# A minibinder for a TetR family transcriptional regulator

Target sequence: MARNVEFDETAAIQKAMEVFWEKGYHGTSLRDLTEAMKINSSSLYNTLGDKQELFVKCVNHYTEIRKNDLQAREKNSGSSLNTLKTYIDDAVSVIISGENSCMAIKTAFEAAVDDQRIKDILKADSDYAYQFIRNNIAKAMDAGEISKEEDPELLADYFISTWTGWHESFLLHQDPLKIKKMAAYFVKQLTK

Starting binder, the first template: GWEEIKAQVPSMDIGELNLGLMHVREALASGKLSPEERAQATDVKKAMREELAKKRAEARAQQ

In silico complex, binder last:
């Protein structure tokens, strides 16, 4: 490939996402982006748009990865309860590792940029994740793995609220064992 | 390959680890990995998360 204007757009967007996570939307300069993405400002503007348009693309890319991940989890699982258990285990691992998380990025995105495209993307992402959890609870109930007297919509809401609380507890206390114990307790309650 | 990436994990900084985790998650979500490759990528993901936790704890201690 001999053309200077061609570059791996996906790789560039991923680099930009990391800069936005580190510095925030308003704290990120055009130079920060062009240096991290290894393209000049003309190439950035002509292919990816201005800073706000690039940020929209970053948010969209992140939420597409999350959607694809949830779909893959359903394909590779032997049961809906196991799908939930591995999802919870992964959520705990994200919290404990300090890996850049969707919840923190959603809050930063909404506060930093008042853009209807971002709001729509994040709402669709949230709705998809909610339905994934609710549907797997409902399927586990149908399979006799979770009591049919449970309310799958309420349990999904409860999980999301509880998971948010695990995240805040870790930020405050830095105690991985506590997070693991709370997650194990939640899983135990699912199967009563 | 994935084994080579795993060997590099201890030398990666926080930014590299977060970017690497994004790439690993994308690969795992792609549906294009064989069962062996998926197991290897999962192992790399675990190693990166462990190293990230270590690097973040070290950064806090320097405050």
């Amino acid at each position: 490939m001999a053309r200077n204007v061609e570059f791996d757009e996906t790789a560039a967007i991923q680099k930009a996402m990391e800069v936005f996570w580190e510095k925030g939307y308003h704290g990120t300069s055009l130079r920060d982006l062009t240096e991290a993405m290894k393209i000049n400002s003309s190439s950035l503007y002509n292919t990816l748009g201005d800073k706000q348009e690039l940020f929209v693309k970053c948010v969209n890319h992140y939420t597409e990865i999350r959607k694809n991940d949830l779909q893959a989890r359903e394909k590779n699982s032997g049961s809906s309860l196991n799908t939930l258990k591995t999802y919870i285990d992964d959520a705990v691992s994200v919290i404990i590792s300090g890996e850049n998380s969707c919840m923190a990025i959603k809050t930063a995105f909404e506060a930093a940029v008042d853009d209807q495209r971002i709001k729509d993307i994040l709402k669709a992402d949230s709705d998809y994740a909610y339905q994934f959890i609710r549907n797997n609870i409902a399927k586990a109930m149908d399979a006799g793995e979770i009591s049919k007297e449970e309310d799958p919509e309420l349990l999904a809401d409860y999980f999301i609220s509880t998971w948010t609380g695990w995240h805040e507890s870790f930020l405050l206390h830095q105690d991985p064992l506590k997070i693991k114990k709370m997650a194990a307790y939640f899983v135990k309650q699912l199967t009563k | 390959g994935w084994e080579e990436i795993k060997a590099q994990v201890p030398s990666m900084d926080i930014g590299e680890l977060n970017l690497g985790l994004m790439h690993v998650r994308e690969a795992l979500a792609s549906g294009k990995l064989s069962p062996e490759e998926r197991a290897q990528a999962t192992d790399v993901k675990k190693a990166m998360r462990e190293e990230l936790a270590k690097k973040r704890a070290e950064a806090r201690a320097q405050q």

All structures and binding outcomes here are computed predictions, with no measurements behind them.

## Round 1

Problem. Would L19R disrupt binding to the target?

Solution. No, predicted binding looks undisturbed. On binder helix 2, Leu19 rests against target Gln14 and Lys15, whereas arginine lies against target Glu18. One contact seems to compensate for the others, and the template stays.

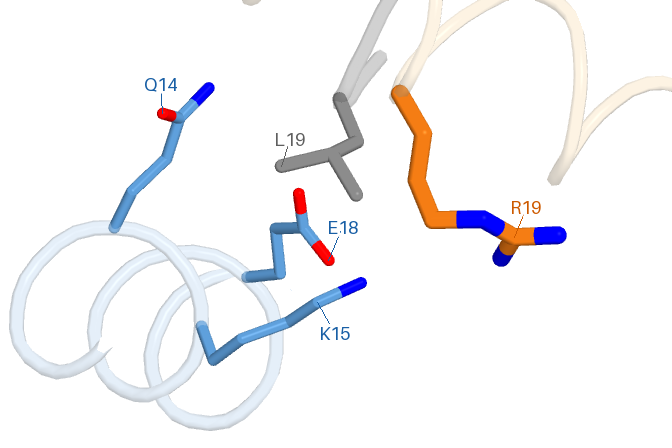
L19R near target Gln14, Lys15 and Glu18, with the old side chain gray, the new one orange and target residues blue. Here and below, any dashes link polar atoms that lie close in one sampled model; some don't hold up in repeat predictions, and the text doesn't count them.

## Round 2

Problem. Does N18H/H23T/R49W retain, exceed or fall short of the template's binding?

Solution. It is predicted to fall far short, with no reliable placement on the target. In the template, Asn18 hydrogen-bonds to the target's Asn100 backbone, His23 has no steady partner, and Arg49 on helix 3 forms salt bridges with target Asp90 and Glu99. Bulky tryptophan may suit that acidic patch poorly, but no single mutation can be blamed.

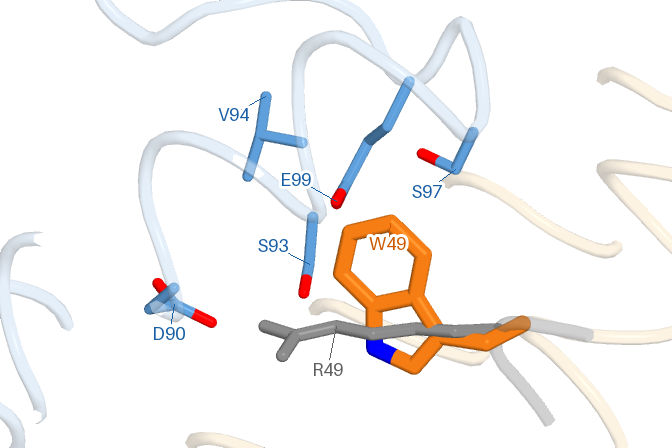
R49W with target Asp90, Ser93, Val94, Ser97 and Glu99.

## Round 3

Problem. Had the binder carried R60A, would it hold the target more firmly?

Solution. No, far less firmly in the model, which finds no dependable bound arrangement. Binder Arg60, late in helix 3, lies against target Gln174 and hydrogen-bonds to it. Alanine lacks both the reach and the polar group, which may matter in this template.

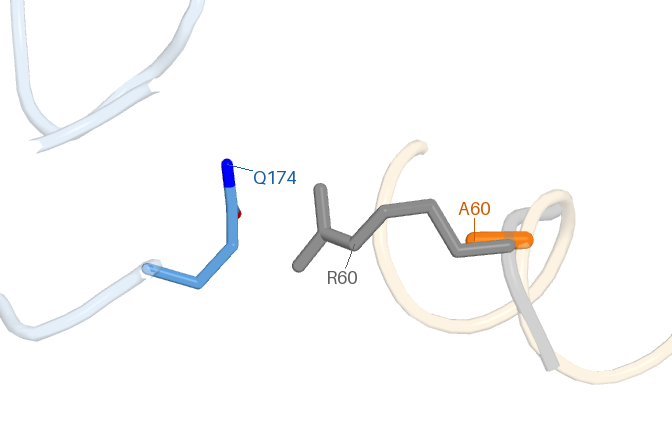
R60A, laid onto the earlier design's pose, with target Gln174.

## Round 4

Problem. Does L21Y/R25K/A53L leave affinity intact?

Solution. No, predicted affinity drops sharply, and the binder's position becomes uncertain. In the template, Leu21 touches target Glu99, Arg25 forms a salt bridge with it, and Ala53 sits against target Ser97. Added bulk or a shorter cation could upset this fit, but the effects cannot be separated.

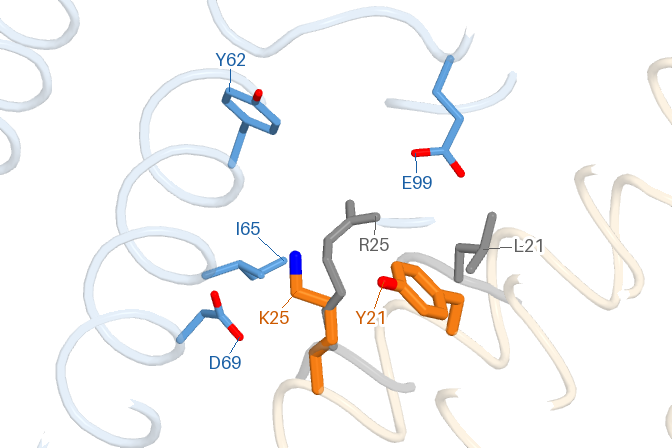
R25K and L21Y with target Tyr62, Ile65, Asp69 and Glu99.

## Round 5

Problem. Following R56N, how does binding compare with the template's?

Solution. It is predicted to be comparable. Binder Arg56 on helix 3 hydrogen-bonds to the backbone of target Gly98, and the shorter asparagine bonds to that of neighbouring Ser97. Either donor apparently serves, and the template is unchanged.

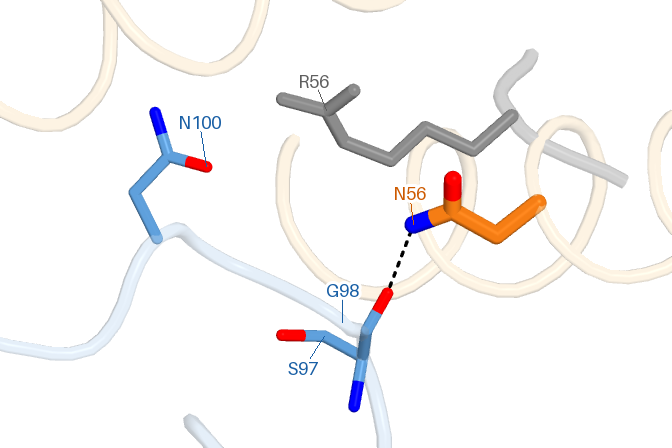
R56N with target Ser97, Gly98 and Asn100.

## Round 6

Problem. Any binding penalty from N18R/L52H/R60Q?

Solution. Yes, a large predicted penalty. Template Asn18 bonds to target Asn100, Leu52 covers target Ser97 and Glu99, and Arg60 bonds to target Gln174. Altering all three may remove too much support, but the variant yields no trustworthy complex to show which matters.

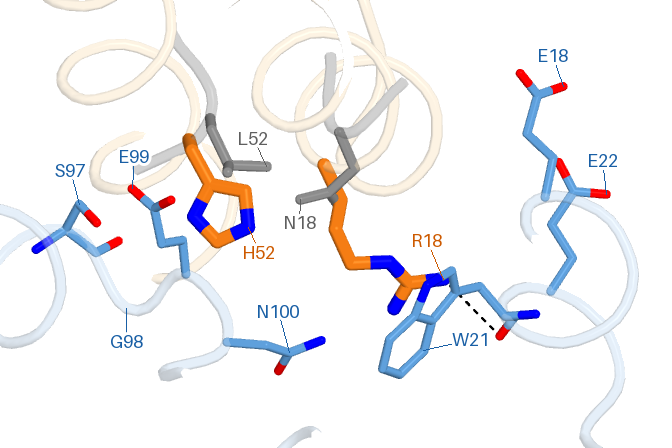
L52H and N18R with target Glu18, Trp21, Glu22 and Ser97 through Asn100.

## Round 7

Problem. Would R38Y disrupt binding to the target?

Solution. No, it greatly enhances predicted binding. Binder Arg38 on helix 3 only grazes target Asn76, while tyrosine settles against it. Binder Met22 also gains contact with target Glu18, and binder Arg49 a hydrogen bond to target Ser93. The ring plausibly offers a broader, more rigid surface to this target helix. This variant becomes the template.

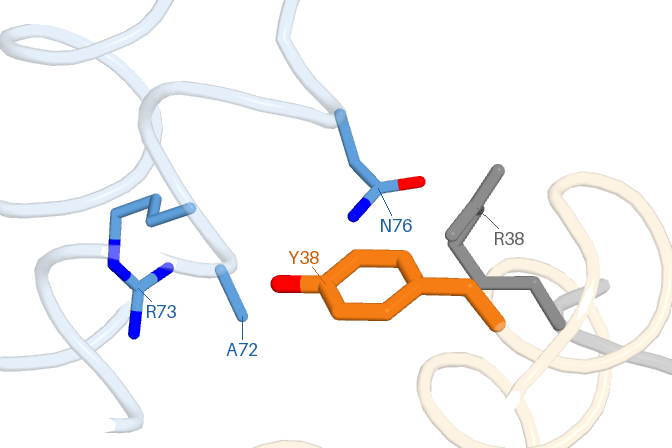
R38Y with target Ala72, Arg73 and Asn76.

## Round 8

Problem. Does N18H/L28F/K45E retain, exceed or fall short of the template's binding?

Solution. It falls short in the prediction. Binder His18 and Phe28 turn glancing contacts into packing against target Glu99 and Arg73, respectively. Binder Lys45 pairs with target Asp90 close to the like-charged Arg73, and glutamate reverses the attraction and repulsion. Binder Arg25 gains salt bridges, but binder Arg49 and Arg56 lose hydrogen bonds. Those losses may outweigh the gains, though no mutation is isolated.

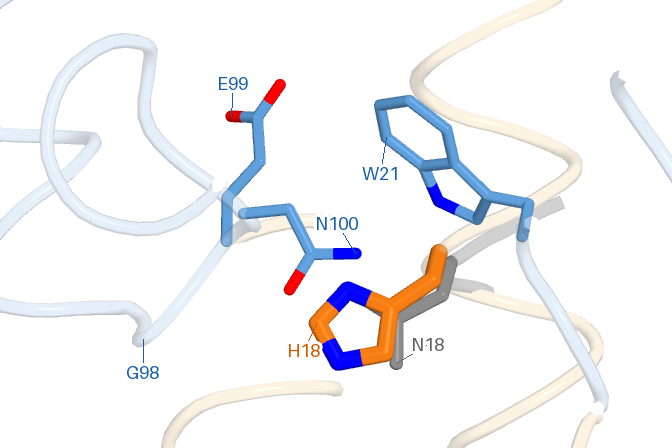
N18H with target Trp21, Gly98, Glu99 and Asn100.

## Round 9

Problem. Had the binder carried N18M, would it hold the target more firmly?

Solution. No, about as firmly, the model suggests. In this template Asn18 merely brushes target Glu99 and Asn100, and methionine brushes only the latter. Little seems at stake, although binder Arg56 loses its bond to target Gly98. The template stays.

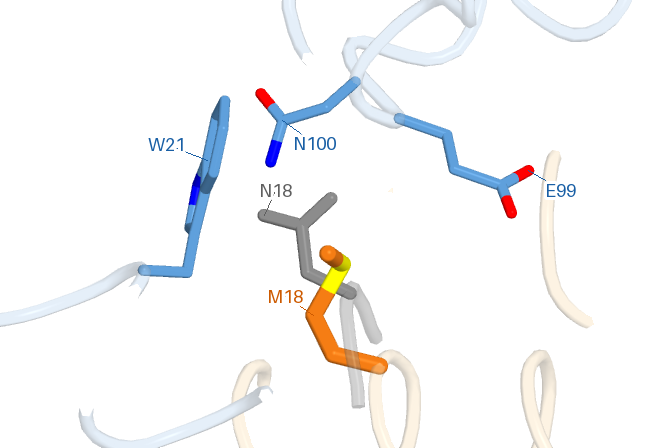
N18M with target Trp21, Glu99 and Asn100.

## Round 10

Problem. Does R60Q leave affinity intact?

Solution. Yes, predicted affinity is intact, although binder Gln60 gives up arginine's hydrogen bond to target Gln174 and finds no steady partner. That bond is thus dispensable here, and contacts alone do not explain round 3. Perhaps binder Tyr38 now provides enough support. The template keeps Arg60.

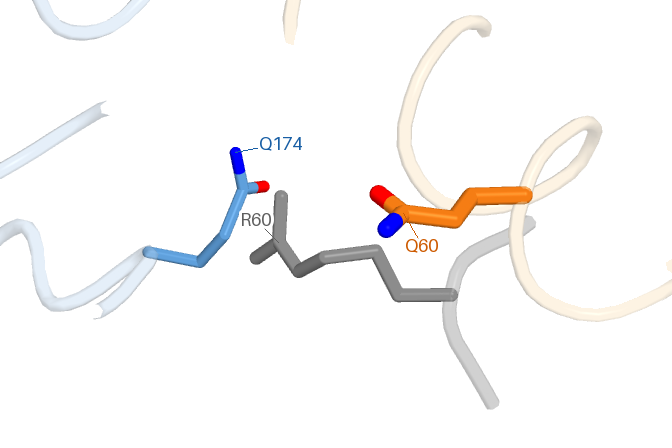
R60Q with target Gln174.

## Round 11

Problem. Following L19R/E26I/R56N, how does binding compare with the template's?

Solution. It is predicted to be better, and all three mutations enter the template. On binder helix 2, Ile26 loses glutamate's hydrogen bond to target Gln14 but still lies against Gln14 and Ile65. Binder Arg19 keeps leucine's contact with target Glu18, and Asn56 shifts its backbone partner from target Gly98 to Ser97. Binder Arg25 gains a bond to target Tyr62, and binder Ala53 meets target Ile96.

A nonpolar neighbour may suit target Ile65, and the other two mutations are neutral singly on the starting binder. Still, E26I is not tested alone, so the credit is shared.

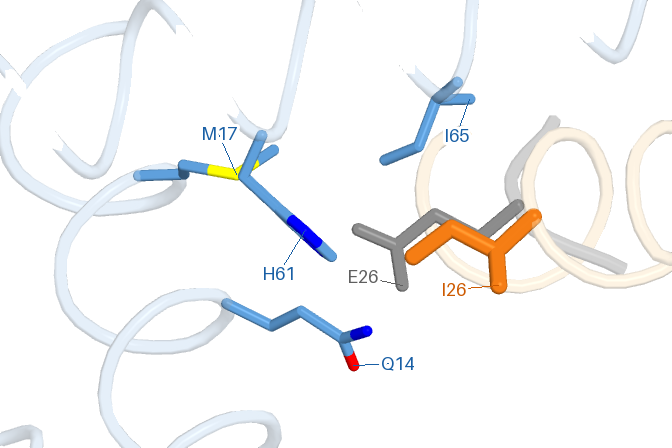
E26I with target Gln14, Met17, His61 and Ile65.

## Round 12

Problem. Any binding penalty from A53L?

Solution. None is predicted, and no bonus either. At binder position 53 on helix 3, leucine touches target Ile96 as alanine does. Hydrogen bonds to target Tyr62 and Ser93 disappear elsewhere, perhaps offsetting any benefit of its larger surface. The template keeps alanine.

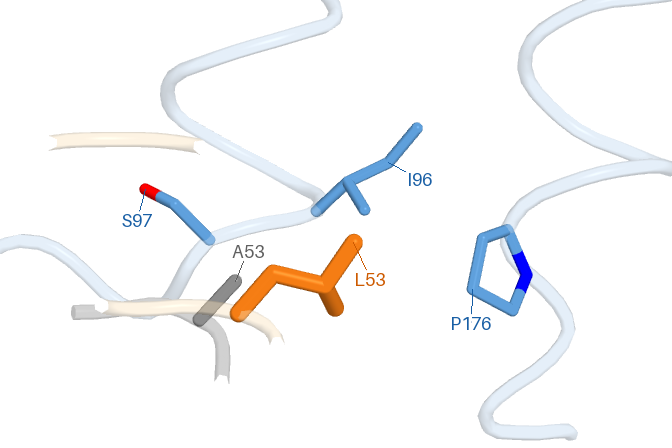
A53L with target Ile96, Ser97 and Pro176.

## Round 13

Problem. Would R25T/I26V/A29Q disrupt binding to the target?

Solution. Yes, predicted binding is severely disrupted. On binder helix 2, Thr25 loses arginine's salt bridge to target Glu99 and hydrogen bond to Tyr62, while binder Val26 scarcely reaches target Gln14 and Ile65. Binder Gln29 keeps alanine's contacts and adds a bond to target Asn68. Shortening two adjacent side chains plausibly costs more than that bond returns, though individual shares are unknown.

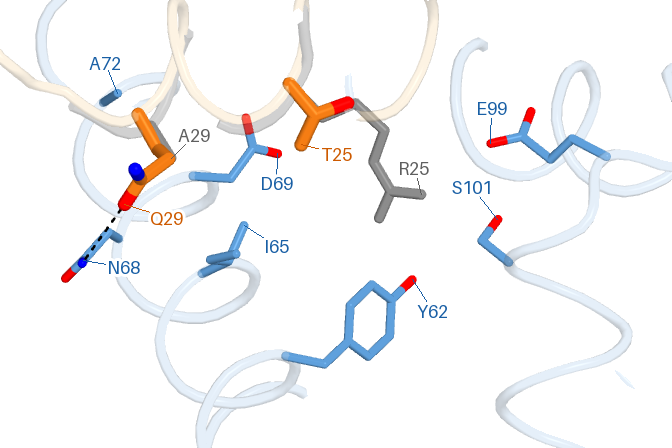
A29Q and R25T with target residues including Tyr62, Ile65, Asn68 and Glu99.

## Round 14

Problem. Does L21Y retain, exceed or fall short of the template's binding?

Solution. Its computed binding falls short. Binder Tyr21 keeps leucine's contact with target Glu99 and adds a hydrogen bond. However, binder Asn18 loses hold of target Asn100, and binder Met22 of target Glu18. The larger ring may displace this stretch of helix 2.

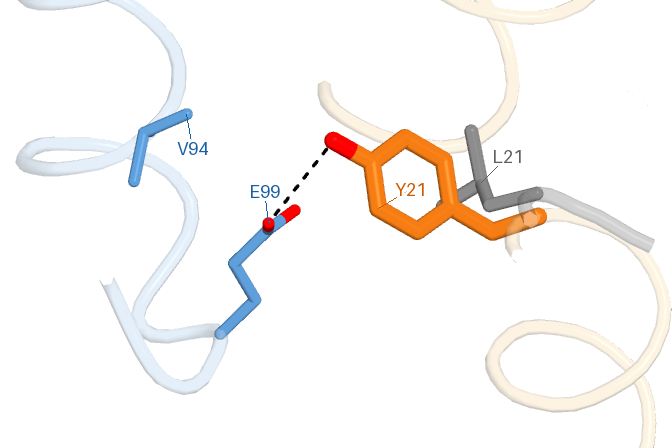
L21Y with target Val94 and Glu99.

## Round 15

Problem. Had the binder carried R49Q, would it hold the target more firmly?

Solution. Yes, more firmly in the prediction. Binder Gln49 replaces arginine's salt bridges to target Asp90 and Glu99 with hydrogen bonds and still touches Ser93. Binder Arg25 leaves target Tyr62 and now pairs with both acids, while binder Arg19 pairs with target Glu22. A neutral amide may ease the crowding of positive charge around these acids. Gln49 joins the template.

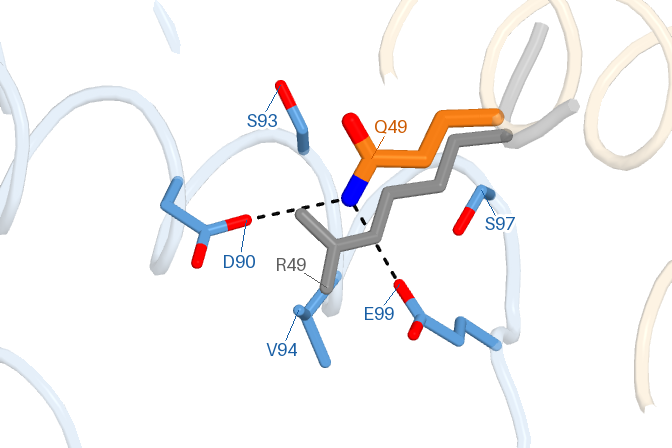
R49Q with target Asp90, Ser93, Val94, Ser97 and Glu99.

## Round 16

Problem. Does A53S leave affinity intact?

Solution. Yes, modelled affinity is intact. Binder Ala53 touches target Ile96 and Ser97, and serine keeps only the second contact. With leucine also tolerated, this position seems permissive. The template stays.

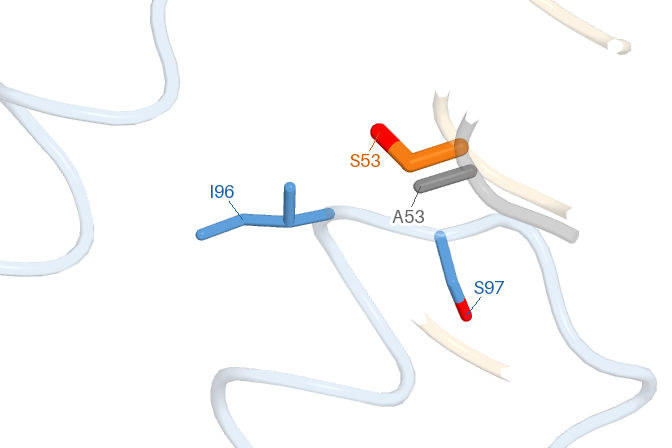
A53S with target Ile96 and Ser97.

## Round 17

Problem. Following H23R/I26V/Q62A, how does binding compare with the template's?

Solution. It is predicted to be similar. Binder His23 hardly reaches target Glu18, whereas arginine forms a salt bridge with it but approaches the positive target Lys15. Binder Val26 trades contact with target Gln14 for Ile65, and binder position 62 has no steady partner either way. Gains and losses may cancel, and the template stands.

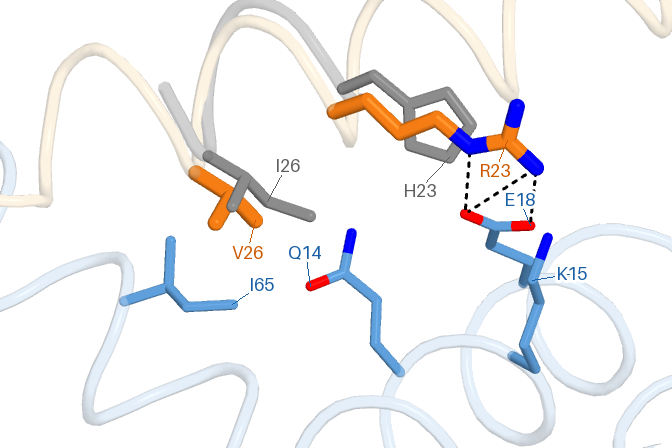
I26V and H23R with target Gln14, Lys15, Glu18 and Ile65.

## What the target wants

The best design carries L19R/E26I/R38Y/R49Q/R56N and is predicted to bind far better than the start, with a confidently modelled interface.

Final sequence: GWEEIKAQVPSMDIGELNRGLMHVRIALASGKLSPEEYAQATDVKKAMQEELAKKNAEARAQQ

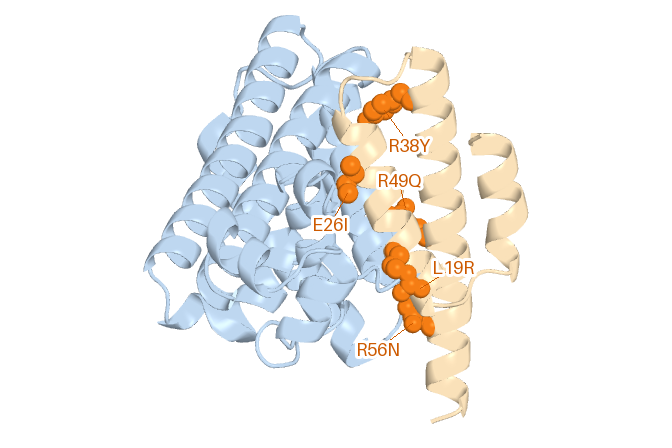
The final complex, with the target pale blue, the binder pale orange and side chains that differ from the start as orange spheres.

On binder helix 3, the predictions favor tyrosine at 38, against target Ala72 and Asn76, and a neutral amide at 49, bonding to target Asp90 and Glu99. Each is supported by a single mutation. On helix 2, they favor Arg25 reaching the same acids, Leu21 beside target Glu99, and a branched nonpolar residue at 26 near target Gln14 and Ile65, although the evidence for 25 and 26 comes from combined mutations. Binder positions 18, 19, 53 and 56 each tolerate some variation.

The predictions argue against tyrosine at binder position 21, against shortening 25 and 26 while enlarging 29, and, at least in the starting binder, against alanine at 60. They also caution against adding a hydrogen bond at the expense of neighbouring contacts.